The target is a STAS domain-containing protein from Desulfonatronovibrio, and the sequence shown may be just one domain of it.

Target sequence: MANFEVSSDSTKAVMNLQGNLNVEHASELHRMILETLQKHEVVQIDMSNVESVDLTFLQLVCALYKEAVRGGKRLIFEPIPHRIVKKAEKMGFTEEYTGGYFWKGDVDA

The site is mostly helical. It includes target residues V23 to L34, the stretch from V53 to R70, and a patch running from K87 through M91, G92 and F93 to Y97. The binder has 81 residues and three helices.

Starting binder: GDEEYDVIDDLLEAIQDFKNVDDEVNKVLAFKLSKAAKLIIELKEGKDKEEVKKKQEKLDEKAEKKFSKVFEKIRKKKEKS

Modelled complex:
């Protein structure tokens, strides 16, 4: 389940996601994030309260990054719980391995 | 359009551009996409959510195992450079 919050800057939105971001919610997440990208130049996804993700959500992140680039928009996932970054890495979902279409993560810091 | 088919279309388009990564990594990133799309449709059709969740968990496990083998190859290459 996801909550939506817009920052005071009308060109940037912050979406606070929480709970389980998975195949059950993929269509809803796709729609909400794309609609927000259409209305703002920058969309930040706050994942601090996210409990879990699955393969479908990780593939969705790649698709959302490509849609953001196509629309000339900037998509940022921050903050991301470390356990979720590690799960994505175990499946090969990193900025490096996707050719730039995934969150940066903190791989060397 | 129908939200489920819209997300599936976007997922399919994302996979087509993975050609710029290592072929073995690309195979893992695209791994089981058609089965994930089927699970999205099963939920739209009213399939039991717990059964779909179990199927998704198995896909996650398979993706991790598949990438673990590929990752060892990539890591060894990086250690040589």
């Amino acid at each position: 389940m996801a909550n939506f919050e817009v920052s005071s800057d009308s060109t940037k939105a912050v979406m606070n996601l929480q709970g389980n971001l998975n195949v059950e919610h993929a269509s809803e997440l796709h729609r909400m994030i794309l609609e927000t990208l259409q209305k703002h130049e920058v969309v930040q996804i706050d994942m601090s309260n996210v409990e879990s993700v699955d393969l479908t959500f990780l593939q969705l992140v790649c698709a959302l990054y490509k849609e953001a680039v196509r629309g000339g928009k900037r998509l940022i996932f921050e903050p991301i719980p470390h356990r979720i970054v590690k799960k994505a890495e175990k499946m090969g979902f990193t900025e490096e391995y996707t050719g730039g279409y995934f969150w940066k993560g903190d791989v060397d810091a | 359009g129908d939200e489920e088919y819209d997300v599936i279309d976007d997922l399919l388009e994302a996979i087509q551009d993975f050609k710029n990564v290592d072929d073995e990594v690309n195979k893992v990133l695209a791994f089981k996409l058609s089965k994930a799309a089927k699970l999205i449709i099963e939920l739209k059709e009213g399939k039991d959510k717990e059964e779909v969740k179990k199927k998704q968990e198995k896909l996650d496990e398979k993706a991790e195992k598949k990438f673990s083998k590929v990752f060892e190859k990539i890591r060894k290459k990086k250690e040589k450079s």

All structures and outcomes here are computed, with binding changes judged by a prediction model and never measured in the lab. Every substitution is made in the binder, and each design is compared with the working design, the best so far.

Problem. Binder D60, in helix 3, lies against target D54, L55 and M91, hydrogen-bonds to the L55 backbone and forms a salt bridge with K87. What does D60P do?

Solution. The design ranks far worse, and the model cannot place it reliably. Proline can make neither polar interaction and probably distorts the helix too.

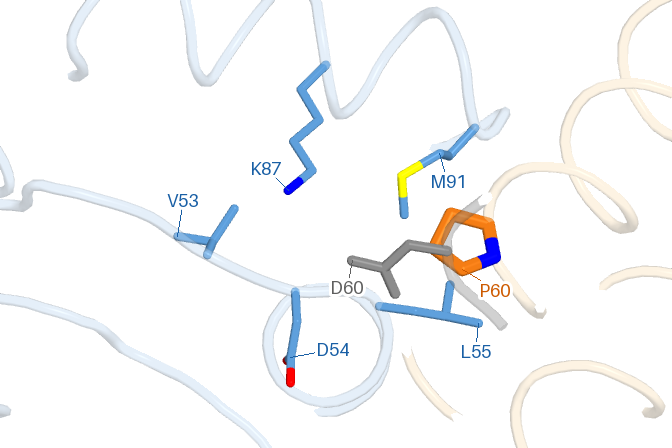
D60P near target D54, L55, K87 and M91, with the old side chain gray, the new one orange and target residues blue. Each close-up shows one of several predicted models, with close polar atoms joined by dashes; some don't hold up in repeat predictions, and the text doesn't count them.

Problem. Binder A63, one turn further along, rests against target L55 and M91. How does A63G fare?

Solution. It is a large predicted loss, with no dependable binding mode. Glycine likely removes a useful methyl group from a hydrophobic patch while loosening the helix.

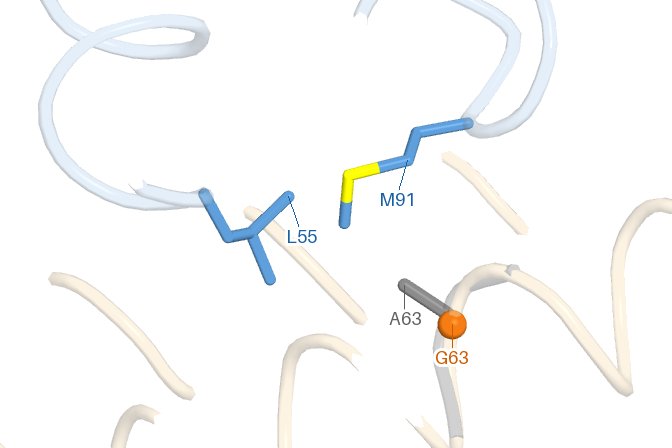
A63G beside target L55 and M91.

Problem. Binder V21, in the loop after helix 1, contacts target Y97. What follows from V21Q?

Solution. The design ranks worse, and its placement is uncertain. A flexible, polar side chain may suit the aromatic ring less well than compact valine does.

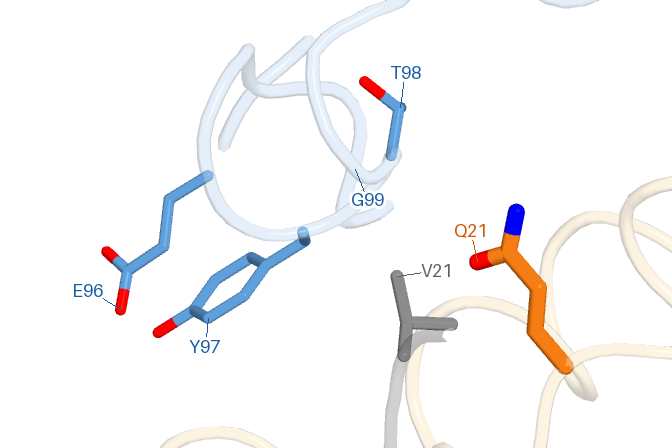
V21Q, laid onto the earlier design's pose, near target E96, Y97 and T98.

Problem. Binder A14, in helix 1, sits against target A63. What is the effect of A14D?

Solution. The calculation strongly disfavors it and finds no convincing complex. The likely cost is burying a charge against a nonpolar surface.

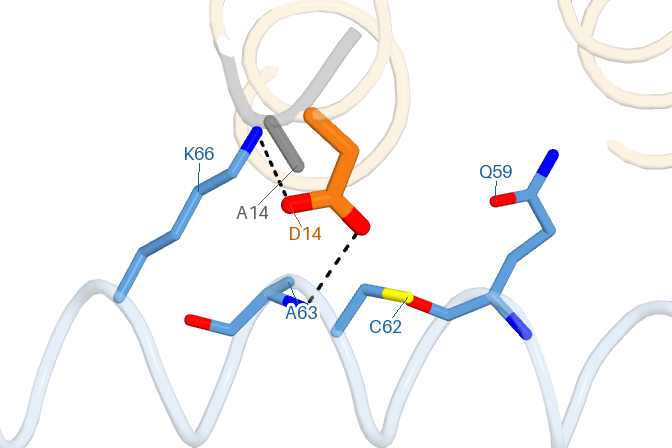
A14D among target Q59, C62, A63 and K66.

Problem. Binder V21 contacts target Y97, and L43 contacts V23 and E24. F31 grazes target L55 and Q59, and L33 grazes Q59. How do V21L, F31Q, L33T and L43R fare together?

Solution. They rank far worse, leaving no trustworthy pose. Replacing three hydrophobic residues of helix 2 with polar ones could disturb the fold or the interface, but no single substitution can be blamed.

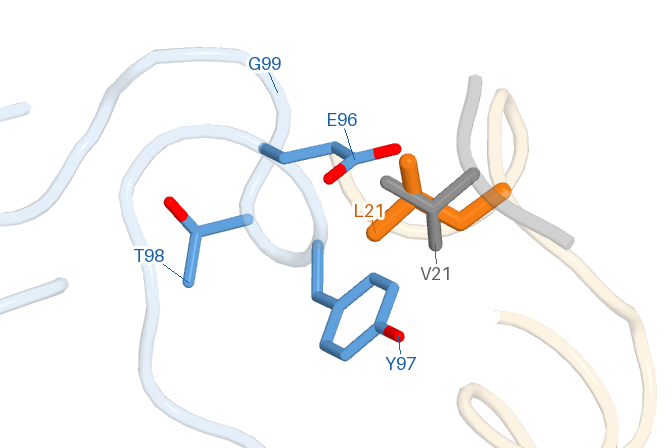
V21L near target E96, Y97 and T98.

Problem. Binder E4 touches target S27, F18 touches C62, K78 pairs with E96, and D60 bonds to L55 and K87. What comes of E4V, F18Y, D60L and K78R?

Solution. The predicted loss is large, and the binder has no reliable placement. Leucine suits a helix but, like proline, lacks the carboxylate of D60. That is a plausible cause, though the other substitutions may contribute.

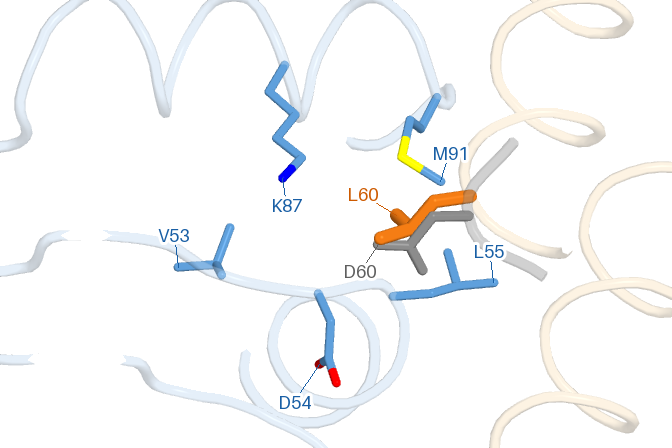
D60L near target D54, L55, K87 and M91.

Problem. Binder D10 hydrogen-bonds to target H30 and lies near the like-charged E67. L11 contacts target Q59 and L60, while binder L59 brushes L55. How does a design with D10K, L11N and L59Y rank?

Solution. It ranks far worse, with no clear docking. Any attraction between lysine and target E67 may be outweighed by losing the H30 bond and the hydrophobic side chain at binder position 11.

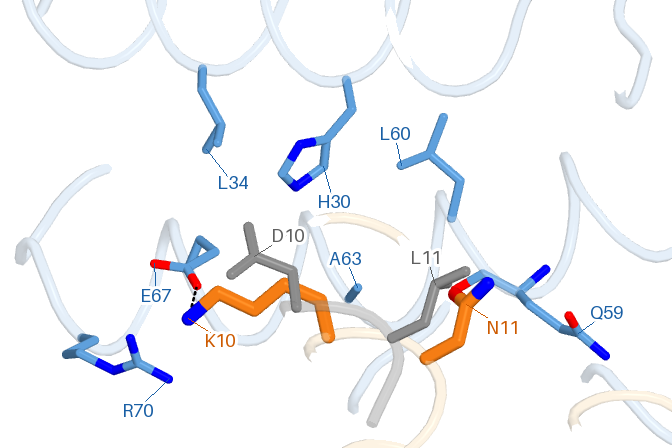
D10K and L11N near target H30, Q59, L60 and E67.

Problem. Binder L33, in helix 2, makes only glancing contact with target Q59. What does L33T do alone?

Solution. The design ranks better and becomes the working design. T33 hydrogen-bonds to target Q59, so the gain probably comes from giving that amide a polar partner. The earlier loss in a group containing L33T concealed a useful substitution.

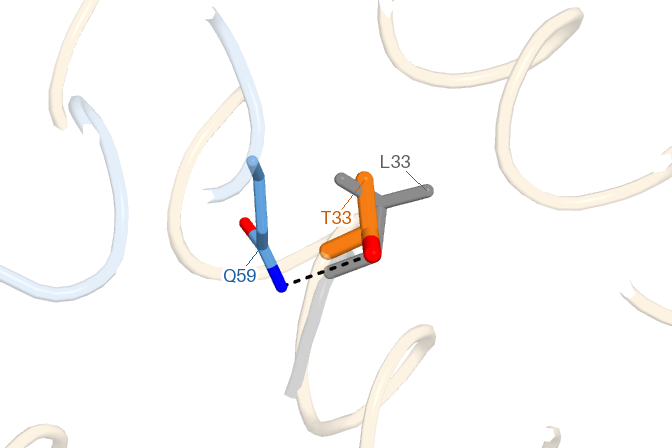
L33T beside target Q59.

Problem. Binder L29 contacts target G92, F93 and T98 and makes a backbone hydrogen bond to Q59. A30 grazes target Q59 and L39 grazes V23. Q56 lies against target V23 and D54 and hydrogen-bonds to T56. What about L29F, A30F, L39S and Q56L?

Solution. The calculation disfavors the set. F29 keeps only target F93, L56 keeps only V23, and F30 and S39 make no lasting contact. The lost hydrogen bonds may matter more than a few contacts gained by helix 1.

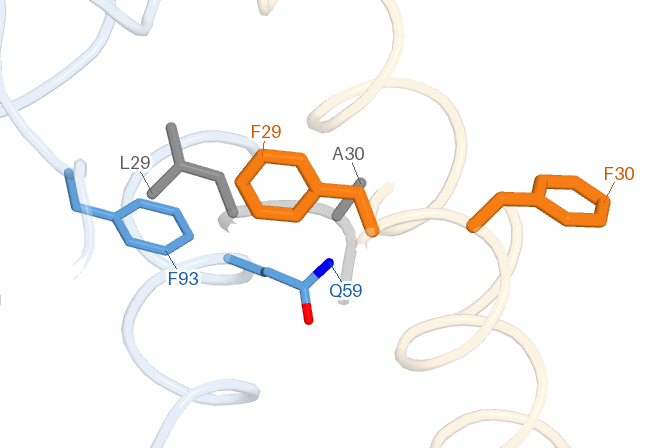
L29F and A30F near target Q59 and F93, with the old binder laid onto the new pose.

Problem. Binder E3 forms a salt bridge with target R31, D6 brushes H30, and Q56 bonds to T56. How do E3S, D6Y and Q56H fare?

Solution. The result is a large predicted loss. S3 gives up the salt bridge, Y6 still only brushes target H30, and binder L29 loses its backbone bond to Q59. Yet H56 hydrogen-bonds to both target D54 and T56, so the contacts do not fully explain the size of the drop.

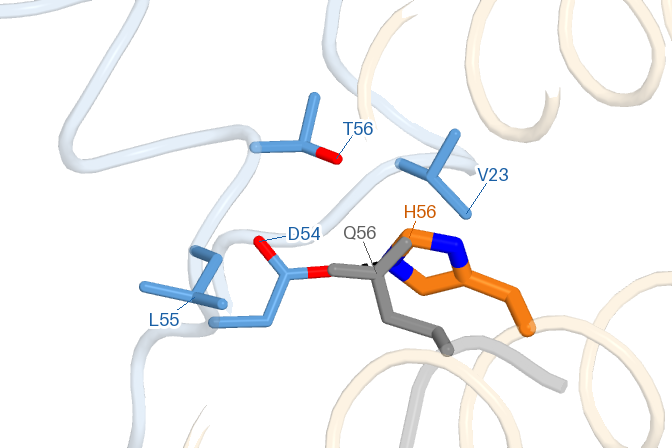
Q56H among target V23, D54, L55 and T56.

Problem. Binder V7 contacts target S27 and H30, A14 contacts A63, and K32 has no consistent partner. What is the effect of V7L, A14L and K32T?

Solution. The calculation favors them, and all three join the working design. L7 meets target A26 and H30, and L14 spans C62 and A63. T32 rests against target L55 and hydrogen-bonds to Q59 through both backbone and side chain. The credit cannot be divided, but accepting leucine at position 14 suggests that aspartate's trouble there was charge rather than size.

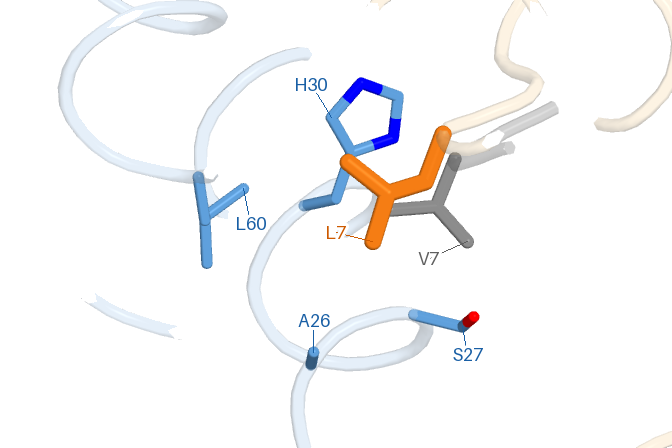
V7L near target A26, S27, H30 and L60.

Problem. Binder D10 still hydrogen-bonds to target H30 and sits close to the acidic E67. What does D10A do?

Solution. The design ranks worse. A10 only skims target H30 and A63. The hydrogen bond appears to be worth more than relief from charge repulsion, which also fits the loss in the design containing D10K.

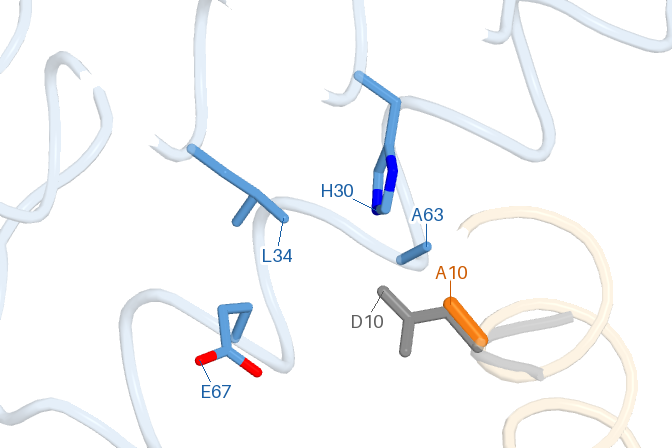
D10A near target H30, A63 and E67.

Problem. Binder F71, in helix 3, contacts target E89, K90 and Y97. How does F71Y rank?

Solution. The ranking is essentially unchanged, and the working design keeps F71. Y71 makes only light contact with target Y97, while binder E13 and K49 gain contacts with target K66 and E24. These changes may offset each other.

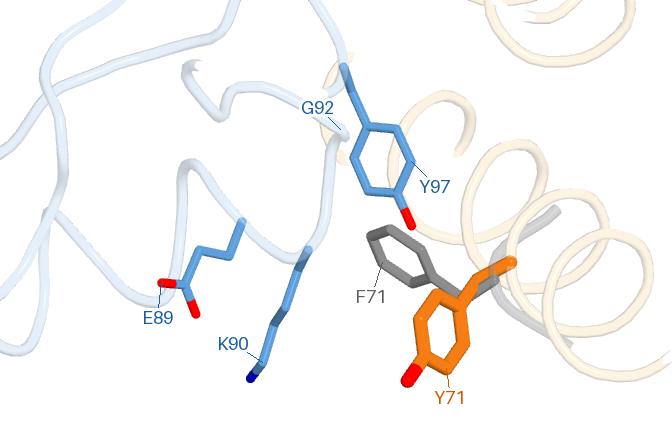
F71Y near target E89, K90 and Y97.

Problem. Binder D2, at the start of helix 1, has no regular contact with the target. What follows from D2N?

Solution. The calculation is about indifferent, and the substitution is not kept. N2 finds no partner either, so this charge probably matters little.

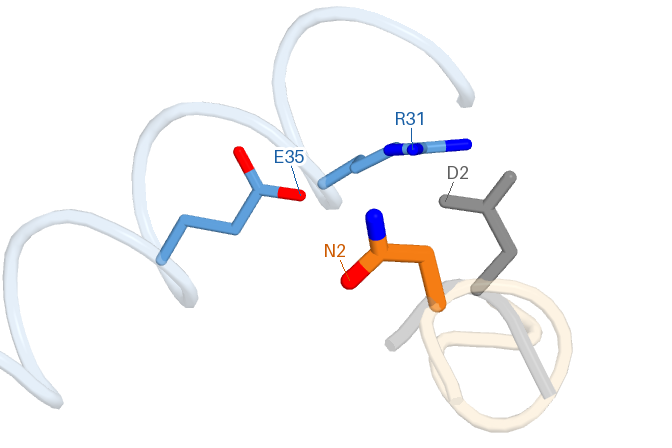
D2N with target R31 and E35.

Problem. Binder D2 and K78 now make no persistent contacts, Q56 bonds to target T56, and A63 rests against L55 and M91. What comes of D2T, Q56M, A63V and K78H?

Solution. Together they are a predicted loss. M56 touches target V23, D54, L55 and T56 but lacks the hydrogen bond. V63 keeps only target M91, binder D60 loses its packing against L55, and T2 and H78 remain unengaged. The missing bond or a poorer fit around L55 could be responsible.

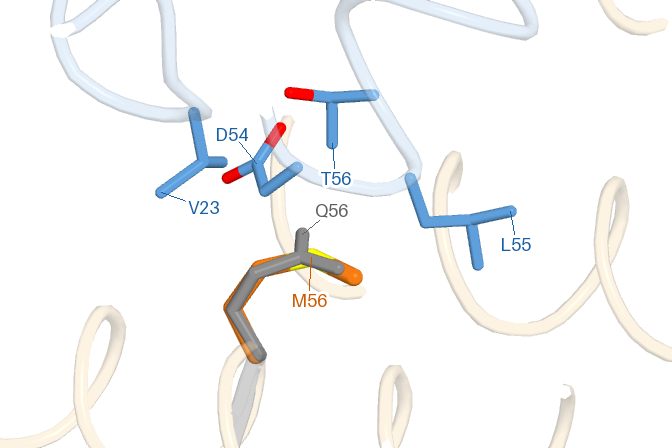
Q56M among target V23, D54, L55 and T56.

Problem. Binder L29 now contacts target F93, F67 contacts M91 and G92, and F71 contacts E89, K90 and Y97. K78 has no stable partner. How do L29M, F67I, F71Y and K78R fare?

Solution. The design ranks better, and all four are carried forward. M29 reaches target G92, F93 and Y97, while I67 covers K90, M91 and G92. Y71 contacts target Y97 and hydrogen-bonds to the E89 backbone, and R78 stays unengaged. Binder N26 gains a bond to the target Y97 backbone, though T32 loses its side-chain bond to Q59. Since F71Y alone was neutral, the gain probably depends on the accompanying substitutions fitting this patch more closely.

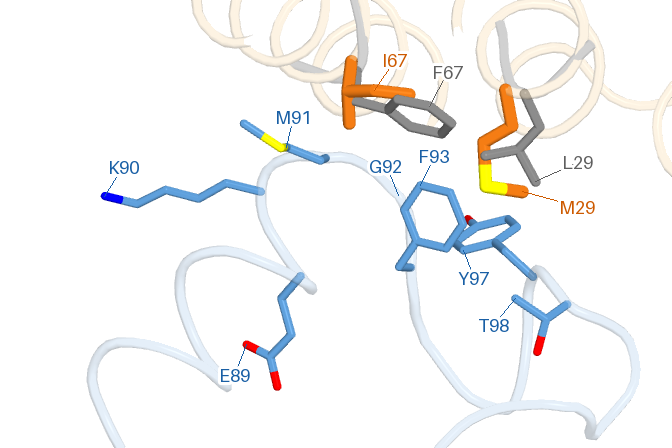
F67I and L29M near target K90, M91, G92, F93 and Y97.

Problem. Binder D23 grazes target Y97, A36 grazes T56 and Q59, and Q56 retains its contacts with V23, D54 and T56. What do D23N, A36G and Q56A do?

Solution. They are strongly disfavored, and the model settles on no credible complex. Alanine cannot make glutamine's hydrogen bond, and glycine may weaken helix 2; either could contribute.

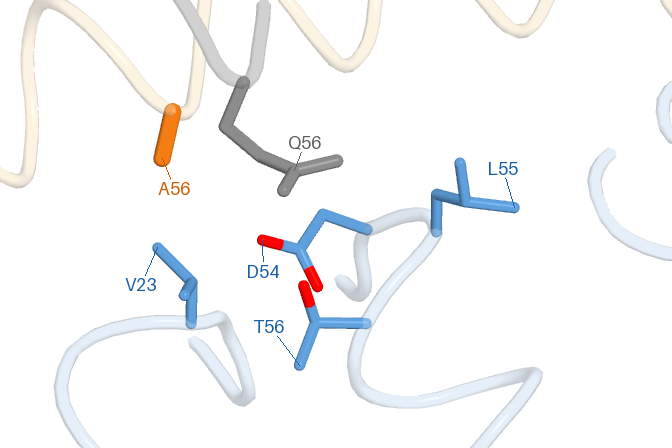
Q56A among target V23, D54, L55 and T56.

Problem. Binder I40 contacts target T56, K53 brushes E24, and Q56 bonds to T56. How does a design with I40H, K53Y and Q56Y rank?

Solution. It ranks far worse, and the binder shifts on the target. H40 meets target V23 and E24, Y53 hydrogen-bonds to E24, and Y56 touches only V23. Further away, binder D10 loses its bond to target H30. The three rings may be too bulky for the previous pose.

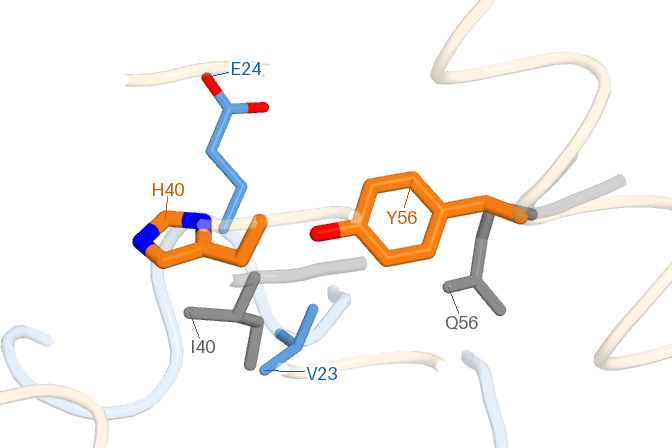
Q56Y and I40H near target V23 and E24, with the old binder laid onto the new pose.

Problem. Binder E3 and A37 currently have no lasting target contacts, while I67 covers K90, M91 and G92. What is the effect of E3S, A37K and I67M?

Solution. The design ranks worse. S3 and K37 find no partners, and M67 loses target K90. Binder T32 regains its side-chain bond to target Q59, but V25 loses G92 and N26 loses its bond to Y97. Isoleucine may seat this patch better, although I67M is not tested alone.

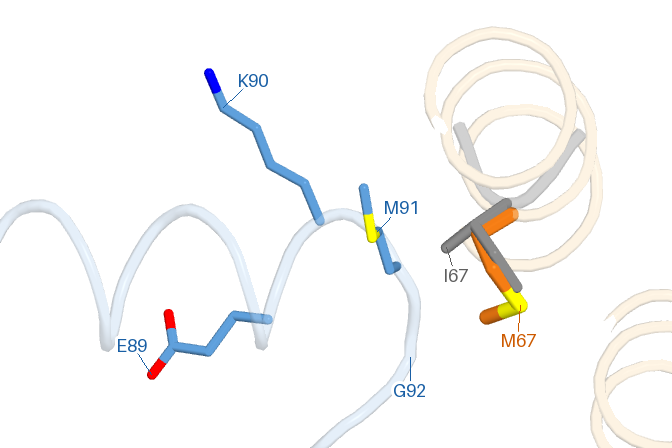
I67M near target E89, K90, M91 and G92.

The best design overall carries V7L, A14L, L29M, K32T, L33T, F67I, F71Y and K78R. It ranks far better than the start, and its interface is predicted with confidence.

Final binder: GDEEYDLIDDLLELIQDFKNVDDEVNKVMAFTTSKAAKLIIELKEGKDKEEVKKKQEKLDEKAEKKISKVYEKIRKKREKS

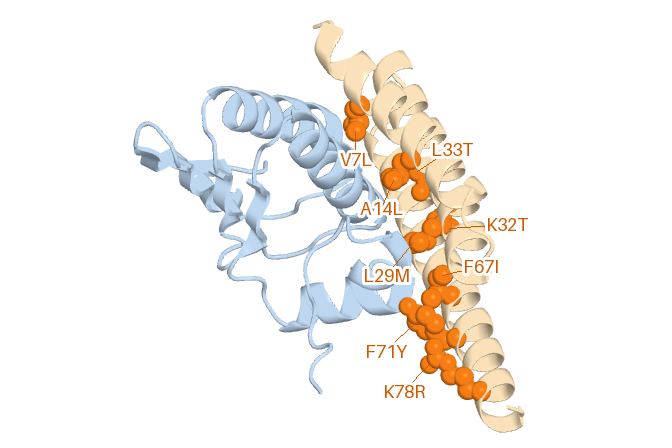
The final complex, with the target pale blue, the binder pale orange and side chains that differ from the start as orange spheres.

The predictions favor a binder that pairs well-placed polar groups with closely fitting hydrophobic ones. The clearest polar preferences are binder D60 for target K87 and the L55 backbone, D10 for target H30, and T33 for target Q59. Binder Q56, bonded to target T56, also looks worth keeping: every design replacing it ranks lower, though each carries other substitutions.

The favored nonpolar residues are leucines at binder positions 7, 11 and 14, facing target A26, H30, Q59 and C62, with valine at 21 and alanine at 63. Binder M29, I67 and Y71 cover the target patch from E89 to Y97. Their support, like that for L7, L14 and T32, comes from combined substitutions.

The predictions argue against proline at binder position 60, glycine at 63, aspartate at 14, glutamine at 21 and alanine at 10, and against adding rings at 40, 53 and 56 together.